# Substitutions in a nanobody against a *Streptomyces* zinc finger domain-containing protein

The target is a zinc finger domain-containing protein from *Streptomyces*, of which the sequence shown may be one domain: MTSRAQLRLPQIEMRCSWCQASPGDPCTNQRGNRARRTDTHTARRDLWVIATTACPDCQAPAGTGCSAANGLPLTGVHPQREKSAADEHARAVEESSRNVQGRAERPR

The binder is a nanobody, and its starting sequence is: QVQLAESGGGLVQPGGSLRLSCSASGGFSFINSMGWYRQAPGKQRELVASIDMDDDSNTNYADSVKGRFTISRDNVEKRVYLEMNNLKPEDTAVYYCNARRFGVDYWGQGTQVTVSS

Folding the sequences together gives this model.
């Protein structure tokens, strides 16, 4: 379990398509010898957003990337989808915290 | 929200076998891993087996069950199975399905496994 002093970004649990960092590992430069300590590549965050929730703007379901108004694939994600993913994650974390009973390492 | 449903527990004699099943539902597209934990009365919950839900399907087993238990998965249905062979009285516990998604653990309600003469 990570200490409370460390910031943990949910997209860290995805493989980064830009730098190929494994789930749980920080993003690096493409040679793999310098770690990013406070953020991730945008591609990694976008993958997490897409995997987390449907888009309220373009109606793409979870797991499917956003479409632009002309029907072509959008580079990145709609801002409202990013907000929706952040909100869903925050709720999941909050609910998990309420189910703390018996949680020495993982509850129950 | 990920919801988990377990089945397959019960009473079995030593040396017997059971197969646990767990399915995940809730409108999601991605789960990082699924697995099984167990808890006997007065003991801490412990990992039994886990399997990554990615292309590599890496598994992890508690030492006490290696060679006797096998975890497997169905990617399409988001379901995992635990084949438990050569069961022993010390395997008696409530078994909980677990799913991990973006750093959050989800738990089933548990299914009792009792190994007794």
């Amino acid at each position: 379990m990570t200490s409370r002093a460390q910031l943990r970004l949910p997209q860290i649990e995805m493989r980064c398509s830009w730098c190929q960092a494994s789930p749980g590992d920080p993003c690096t430069n493409q040679r793999g010898n310098r770690a990013r300590r406070t953020d991730t590549h945008t591609a990694r965050r976008d993958l997490w957003v897409i995997a987390t929730t449907a888009c309220p703007d373009c109606q793409a379901p979870a797991g499917t990337g956003c479409s632009a108004a002309n029907g072509l694939p959008l580079t990145g994600v709609h801002p409202q989808r990013e907000k929706s993913a952040a909100d869903e994650h925050a709720r999941a974390v909050e609910e998990s915290s309420r189910n703390v009973q018996g949680r020495a390492e993982r509850p129950r | 929200q990920v919801q988990l449903a377990e089945s397959g527990g019960g009473l079995v004699q030593p040396g017997g076998s059971l197969r646990l099943s767990c399915s995940a539902s809730g409108g999601f597209s991605f789960i990082n891993s699924m697995g099984w934990y167990r808890q006997a009365p007065g003991k801490q919950r412990e990992l039994v087996a886990s399997i990554d839900m990615d292309d590599d399907s890496n598994t992890n087993y508690a030492d006490s069950v290696k060679g006797r238990f096998t975890i497997s998965r169905d990617n399409v249905e988001k379901r995992v199975y635990l084949e438990m062979n050569n069961l022993k009285p010390e395997d008696t516990a409530v078994y909980y399905c677990n799913a991990r998604r973006f750093g959050v653990d989800y738990w089933g309600q548990g299914t009792q496994v009792t190994v007794s003469s």

Every structure and every binding outcome discussed here is computed, not measured, and should be read as a prediction. Residues are numbered sequentially along each chain.

## D55E

The first mutant carries D55E, in CDR2 of the binder. Scored against the starting design, its predicted binding is judged equivalent, and the starting design is kept. Asp55 has no steady contact with the target, and neither does Glu55. The substitution keeps the negative charge and lengthens the side chain slightly, which probably matters little where nothing on the target is within reach.

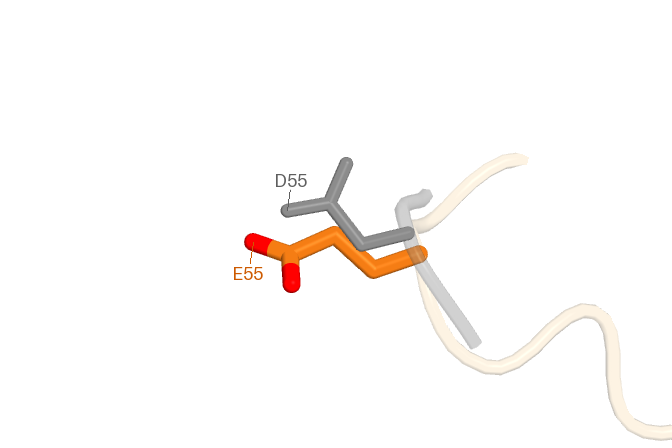
Close-up of D55E, old side chain gray and new one orange, with no target residue (blue elsewhere) close enough to be drawn. Throughout, dashed lines are the polar contacts of just the one model drawn; only those that persist from model to model count as bonds in the text.

## F102T

This mutant replaces an aromatic residue of CDR3 with a small polar one. The binder with F102T is expected to bind the target far less avidly than the best design so far, and it is not carried forward. Phe102 packs against the target's Met14, Trp48 and Ala51; with Thr102 the model no longer settles on a reliable placement. The likely reason is that threonine is too small and too polar to replace the ring in this largely nonpolar setting.

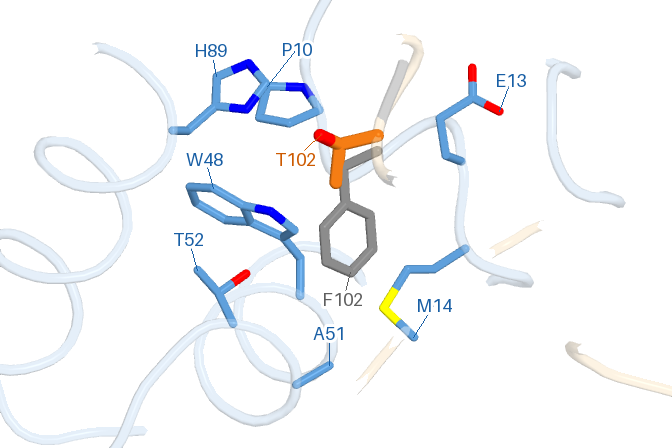
Close-up of F102T, laid onto the earlier design's pose, with target residues Pro10, Glu13, Met14, Trp48, Ala51, Thr52 and His89.

## N32D

The substitution N32D lies in CDR1. All told, the mutant is predicted to bind the target far more weakly, so the starting design stands. The side chain of Asn32 hydrogen-bonds to the backbone of the target's Glu13, whereas the pose with Asp32 cannot be trusted. Aspartate is nearly the same size as asparagine but negatively charged, and repulsion from the acidic Glu13 is a plausible cause.

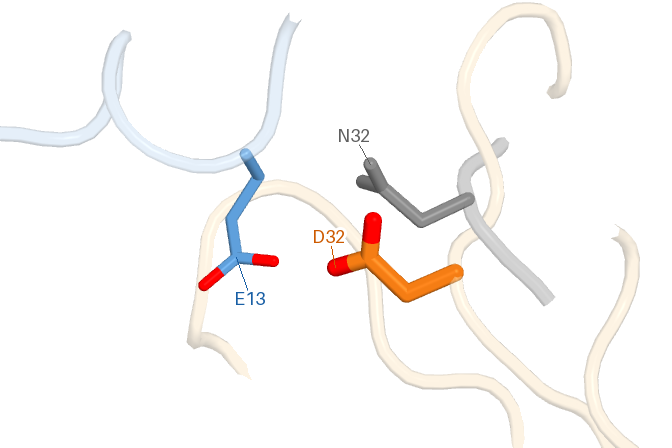
Close-up of N32D, with target residue Glu13.

## N32L

The same CDR1 position now receives a nonpolar side chain. The model estimates that N32L boosts binding, and this mutant becomes the best design so far. The hydrogen bond from Asn32 to the backbone of Glu13 gives way to packing of Leu32 against that same residue. The binder's Phe30 and Phe102 also gain packing on Glu13, while Ser29 loses its packing on Ala62. Leucine probably suits this spot because its nonpolar bulk sits well beside the two phenylalanines.

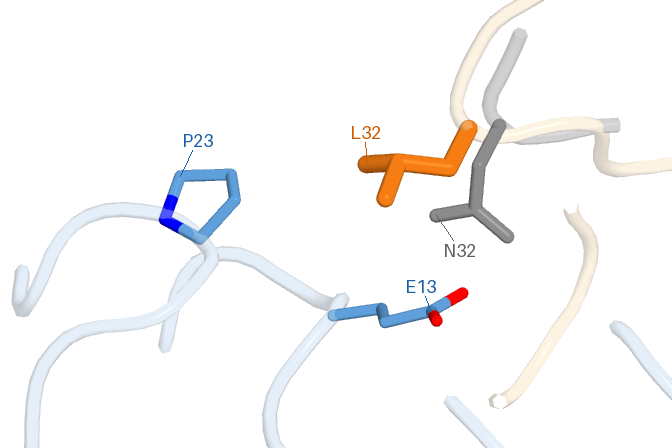
Close-up of N32L, with target residues Glu13 and Pro23.

## F30K

Next to be changed is another CDR1 residue, Phe30. Compared with the best design so far, F30K produces far looser predicted binding, and it is set aside. Phe30 packs against the target's Glu13 and Met14, and no dependable pose is found for Lys30. Although lysine could in principle attract the acidic Glu13, its charge apparently does not make up for the lost aromatic surface.

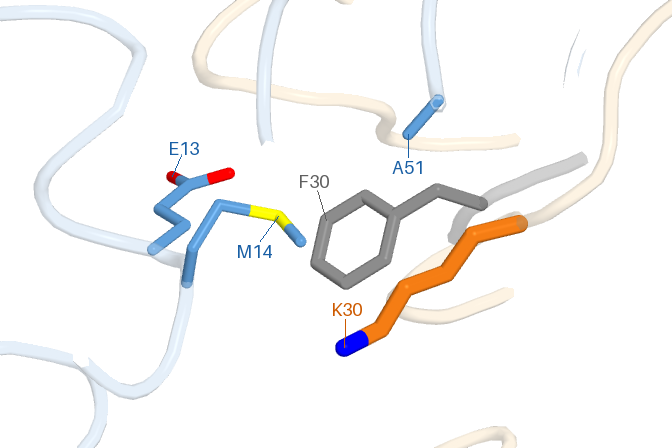
Close-up of F30K, with target residues Glu13, Met14 and Ala51.

## D55E with Leu32 in place

The CDR2 substitution D55E is made again, now beside Leu32. The mutant looks like neither a better nor a worse predicted binder than the best design so far, which is unchanged. As before, neither Asp55 nor Glu55 makes a steady contact with the target, so the new CDR1 residue does not appear to bring this position into play.

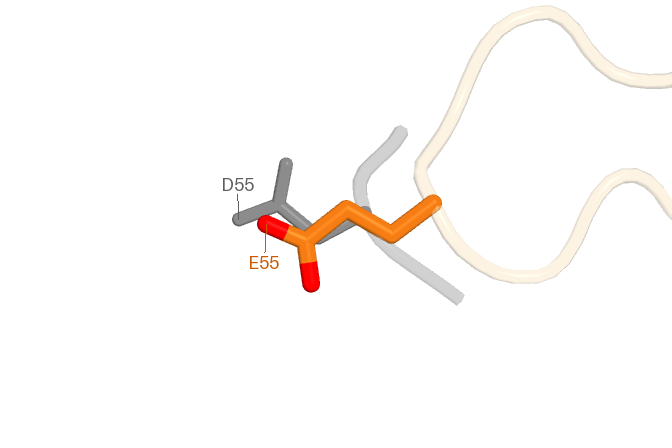
Close-up of D55E in the Leu32 design, with no target residue close enough to be drawn.

## S29T/R101H

This double mutant changes Ser29 in CDR1 and Arg101 in CDR3. Scored against the best design so far, its predicted binding is judged far worse, and neither substitution is kept. The side chains of Ser29 and Arg101 both hydrogen-bond to the backbone of the target's Ala51; neither contact can be read with confidence in the mutant. Threonine retains a hydroxyl but is bulkier, and histidine is shorter than arginine. Because the two changes come together, the loss cannot be assigned to either.

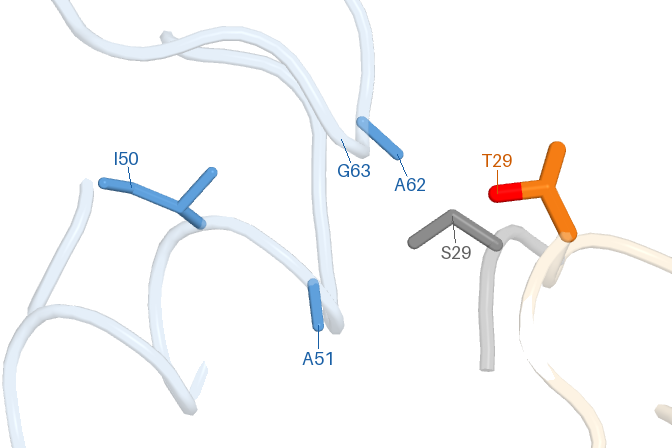
Close-up of S29T from the double mutant, laid onto the earlier design's pose, with target residues Ile50, Ala51, Ala62 and Gly63.

## S29L

Here Ser29 is changed alone. The binder with S29L is expected to bind the target far less avidly than the best design so far, which therefore remains in place. Ser29 hydrogen-bonds to the backbone of Ala51, and Leu29 leaves the modelled complex without a credible arrangement. Leucine has no polar group in its side chain, so it cannot replace that bond, and its extra size may add to the problem.

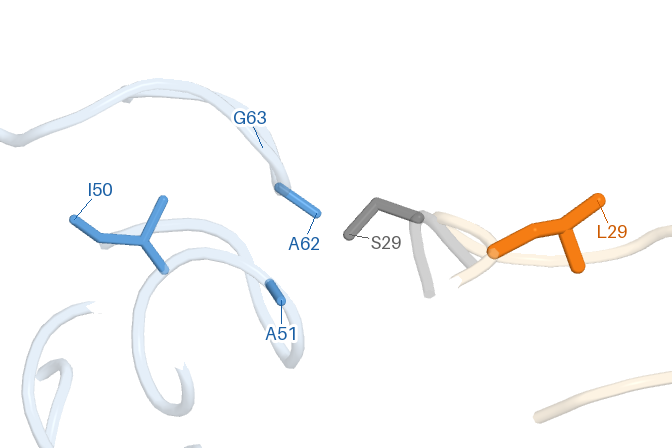
Close-up of S29L, with target residues Ile50, Ala51, Ala62 and Gly63.

## F102K

The CDR3 residue Phe102 is now replaced by a long, positively charged one. All told, the F102K mutant is predicted to bind the target far more weakly, and it is dropped. In the Leu32 design, Phe102 packs on the target's Pro10, Glu13, Met14, Trp48 and Ala51, and its own backbone hydrogen-bonds to Glu13. None of this can be confirmed for Lys102. Its charge is probably a poor match for a site made up mostly of nonpolar side chains.

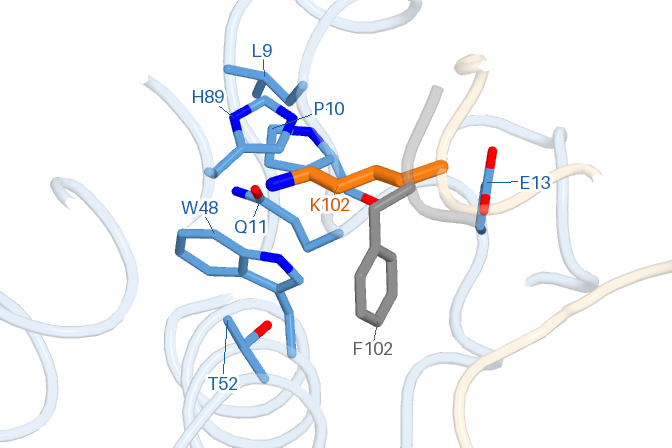
Close-up of F102K, laid onto the earlier design's pose, with target residues Leu9, Pro10, Gln11, Glu13, Trp48, Thr52 and His89.

## F102I/V104F

Two CDR3 residues change together, so that the aromatic ring moves from position 102 to position 104. The model estimates that F102I/V104F greatly diminishes binding, and the best design so far is retained. Phe102 covers the patch from Pro10 to Ala51, while Val104 packs on the target's Ala92 and Val93; the mutant's pose is too uncertain to show what replaces them. Both new side chains are nonpolar, so size and shape are the likelier concern, but the pair does not reveal which change matters more.

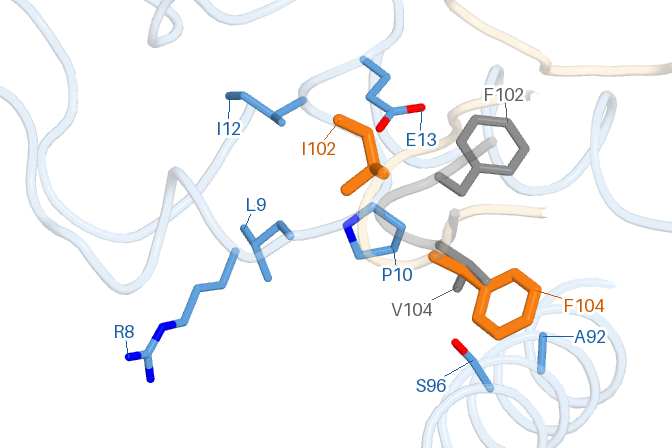
Close-up of F102I/V104F, laid onto the earlier design's pose, with target residues Arg8, Leu9, Pro10, Ile12, Glu13, Ala92 and Ser96.

## V104T

Position 104 in CDR3 is now tested alone. Compared with the best design so far, V104T produces far looser predicted binding, and valine is kept. Val104 packs on Ala92 and Val93 of the target, contacts that cannot be established for Thr104. Threonine is close to valine in size but carries a hydroxyl, which suggests that polarity is what this nonpolar contact tolerates badly.

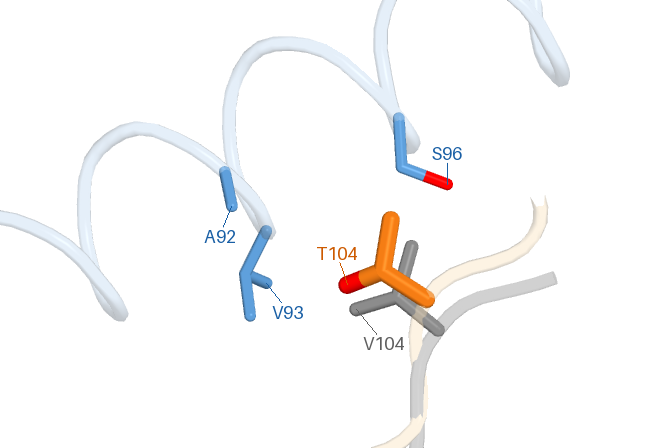
Close-up of V104T, with target residues Ala92, Val93 and Ser96.

## S29D

Ser29 in CDR1 is next given a negative charge. The S29D mutant looks like a far worse predicted binder than the best design so far, and it goes no further. The hydrogen bond from Ser29 to the backbone of Ala51 has no reliable counterpart with Asp29. A charged group is probably a poor substitute for a small neutral hydroxyl here.

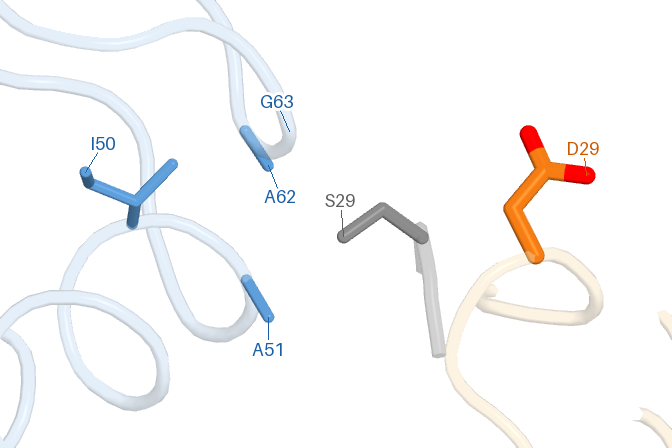
Close-up of S29D, laid onto the earlier design's pose, with target residues Ile50, Ala51, Ala62 and Gly63.

## F102N

This mutant places a polar, uncharged side chain at position 102 of CDR3. Scored against the best design so far, its predicted binding is judged far worse, and phenylalanine stays. The broad packing of Phe102 on Pro10, Glu13, Met14, Trp48 and Ala51 is replaced by a pose that inspires no confidence. Asparagine is smaller and more polar than phenylalanine, and so probably cannot cover the same surface.

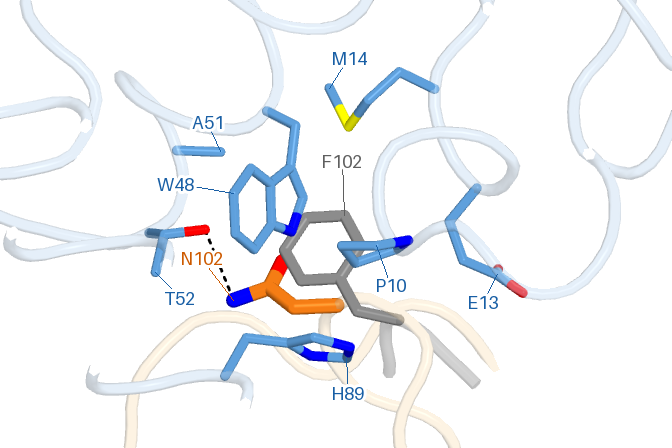
Close-up of F102N, with target residues Pro10, Glu13, Met14, Trp48, Ala51, Thr52 and His89.

## V104I

Position 104 is changed once more, this time to a slightly larger nonpolar residue. The binder with V104I is expected to bind the target more avidly than the best design so far, and it takes that place. Ile104 packs on Ala92 and Val93, just as Val104 does, so the list of contacts does not itself explain the gain. The additional carbon may simply fill the same nonpolar contact a little better.

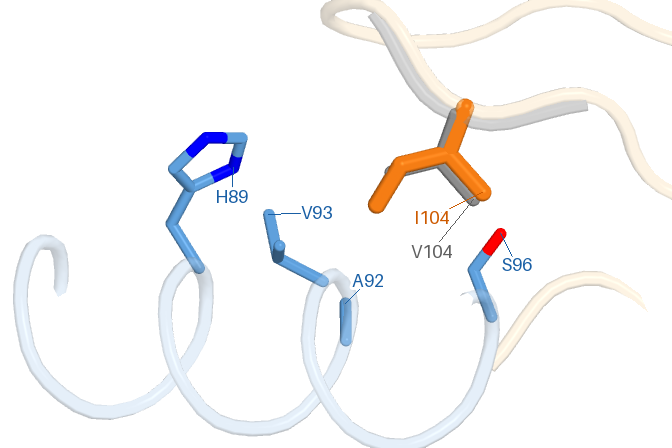
Close-up of V104I, with target residues His89, Ala92, Val93 and Ser96.

## S29R

In the design that now holds Leu32 and Ile104, Ser29 is replaced by a large, positively charged residue. All told, the S29R mutant is predicted to bind the target far more weakly, and serine is retained. Ser29 still hydrogen-bonds to the backbone of Ala51, whereas Arg29 has no trustworthy placement. Its bulk and charge are both likely obstacles where a small side chain sits.

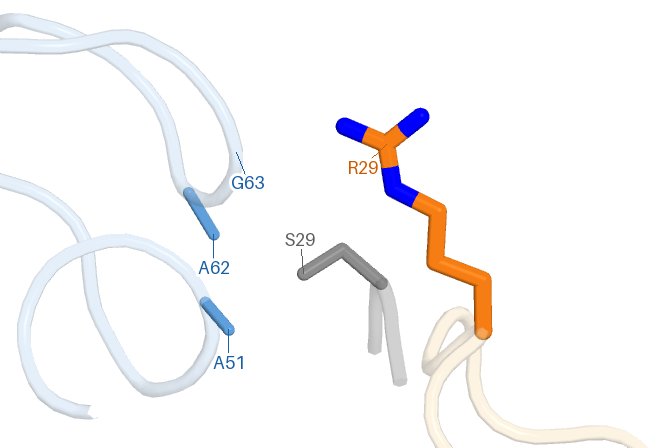
Close-up of S29R, with target residues Ala51, Ala62 and Gly63.

## D55E with Leu32 and Ile104 in place

D55E returns in CDR2 of the current design. The model estimates that it does not change binding, and aspartate remains. Once more, neither the old nor the new side chain holds a steady contact with the target, in keeping with the two earlier comparisons.

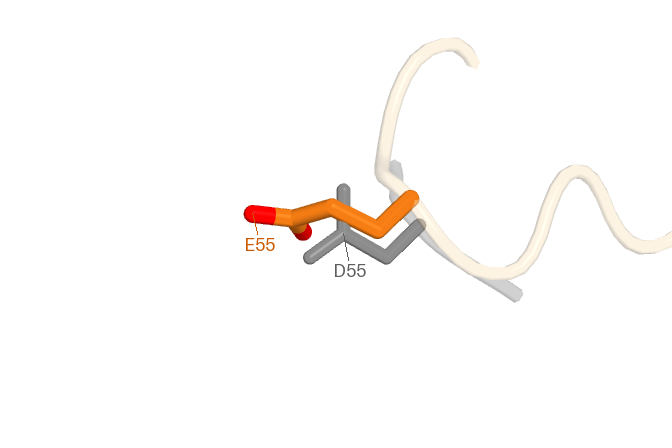
Close-up of D55E in the Leu32 and Ile104 design, with no target residue close enough to be drawn.

## D54Y/D55E

Now D55E is combined with a change at the neighboring CDR2 residue, from aspartate to tyrosine. Compared with the best design so far, D54Y/D55E produces tighter predicted binding, and both substitutions are carried forward. Neither aspartate touches the target steadily. Tyr54 packs on Met14 and Pro23, and its side chain hydrogen-bonds to the backbone of Arg15; Glu55 packs on Arg15 and forms a salt bridge with it. Since D55E alone is neutral in three comparisons, the gain seems to need Tyr54, though D54Y is never tested by itself.

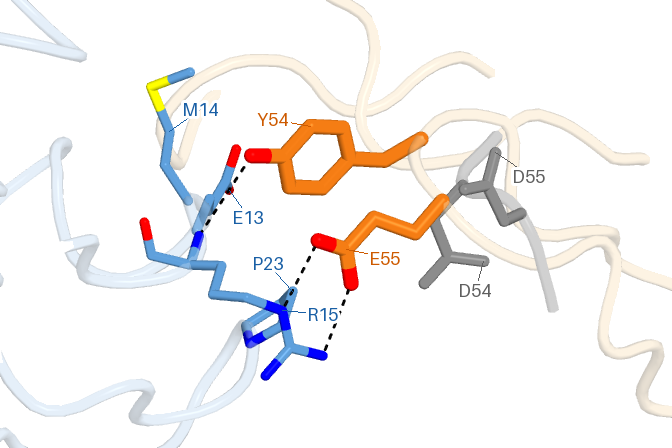
Close-up of D54Y/D55E, with target residues Glu13, Met14, Arg15 and Pro23.

## E55D/R101L

This double mutant restores aspartate at position 55 in CDR2 and replaces Arg101 in CDR3 with leucine. It looks like a far worse predicted binder than the best design so far, which is unchanged. Glu55 has its salt bridge with Arg15 to lose, while Arg101 now makes only marginal contact with Glu13, Ala51 and Thr52. Neither Asp55 nor Leu101 can be placed confidently. Aspartate is shorter than glutamate and leucine lacks arginine's charge, but the two effects cannot be separated.

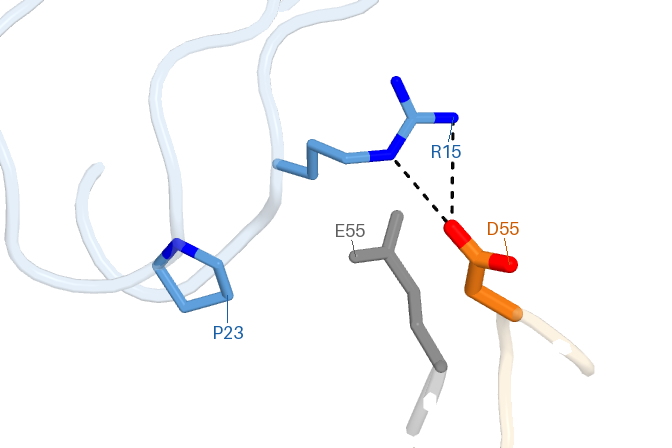
Close-up of E55D from the double mutant, with target residues Arg15 and Pro23.

## D105R

The substitution D105R reverses a charge near the end of CDR3. Scored against the best design so far, its predicted binding is judged far worse, and Asp105 is kept. Asp105 itself makes only a slight contact with the target's Ser96, and Arg105 makes no steady one. The whole pose shifts, however, and Phe102 loses its packing on Ala51. The larger, oppositely charged side chain probably disfavors the original placement, although the contacts explain the size of the loss only in part.

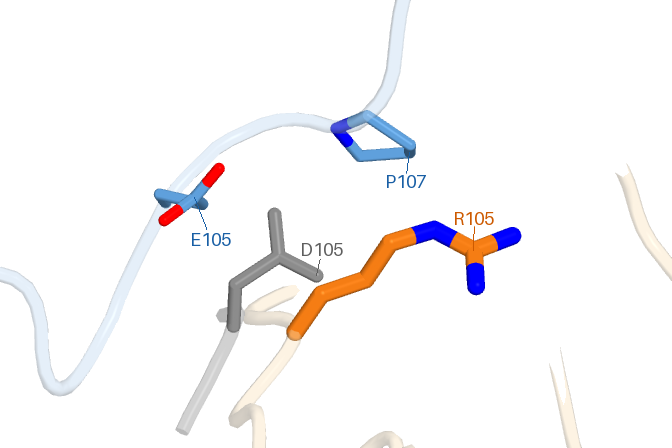
Close-up of D105R, with target residues Glu105 and Pro107.

## The best design overall

The best design overall is the D54Y/D55E mutant, which also carries N32L and V104I. It is predicted to bind far better than the starting design, with moderate confidence in its interface. Its sequence is: QVQLAESGGGLVQPGGSLRLSCSASGGFSFILSMGWYRQAPGKQRELVASIDMYEDSNTNYADSVKGRFTISRDNVEKRVYLEMNNLKPEDTAVYYCNARRFGIDYWGQGTQVTVSS

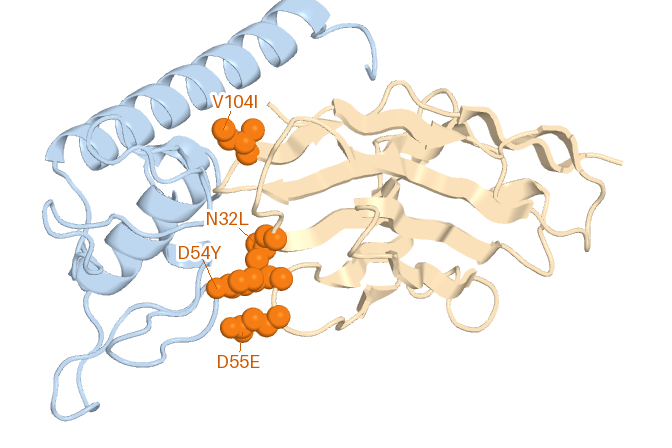
The whole final complex, target pale blue and binder pale orange, with the side chains that differ from the start shown as orange spheres.

## What this target wants from a binder

The predictions favor a nonpolar core supplied by CDR1 and CDR3. Position 102 calls for phenylalanine: threonine, lysine and asparagine each fare far worse there, and isoleucine does so in a pair. Position 104, facing Ala92 and Val93, favors a branched nonpolar side chain, isoleucine over valine, and threonine is to be avoided. Phenylalanine at 30 is preferred to lysine, and leucine at 32 to asparagine, with aspartate much the poorest beside Glu13.

Position 29 favors a small serine that can reach the backbone of Ala51. Leucine, aspartate and arginine all look unfavorable, and threonine is doubtful, having been tried only alongside R101H. Arginine at 101 is the safer choice, but neither of its replacements is tested alone.

In CDR2, the predictions favor tyrosine at 54 together with glutamate at 55, reaching Met14, Pro23 and the basic Arg15. Glutamate without that tyrosine brings no predicted gain. Finally, a residue with little contact of its own can still matter: arginine at 105 is best avoided, since it appears to disturb the pose on which the other contacts depend.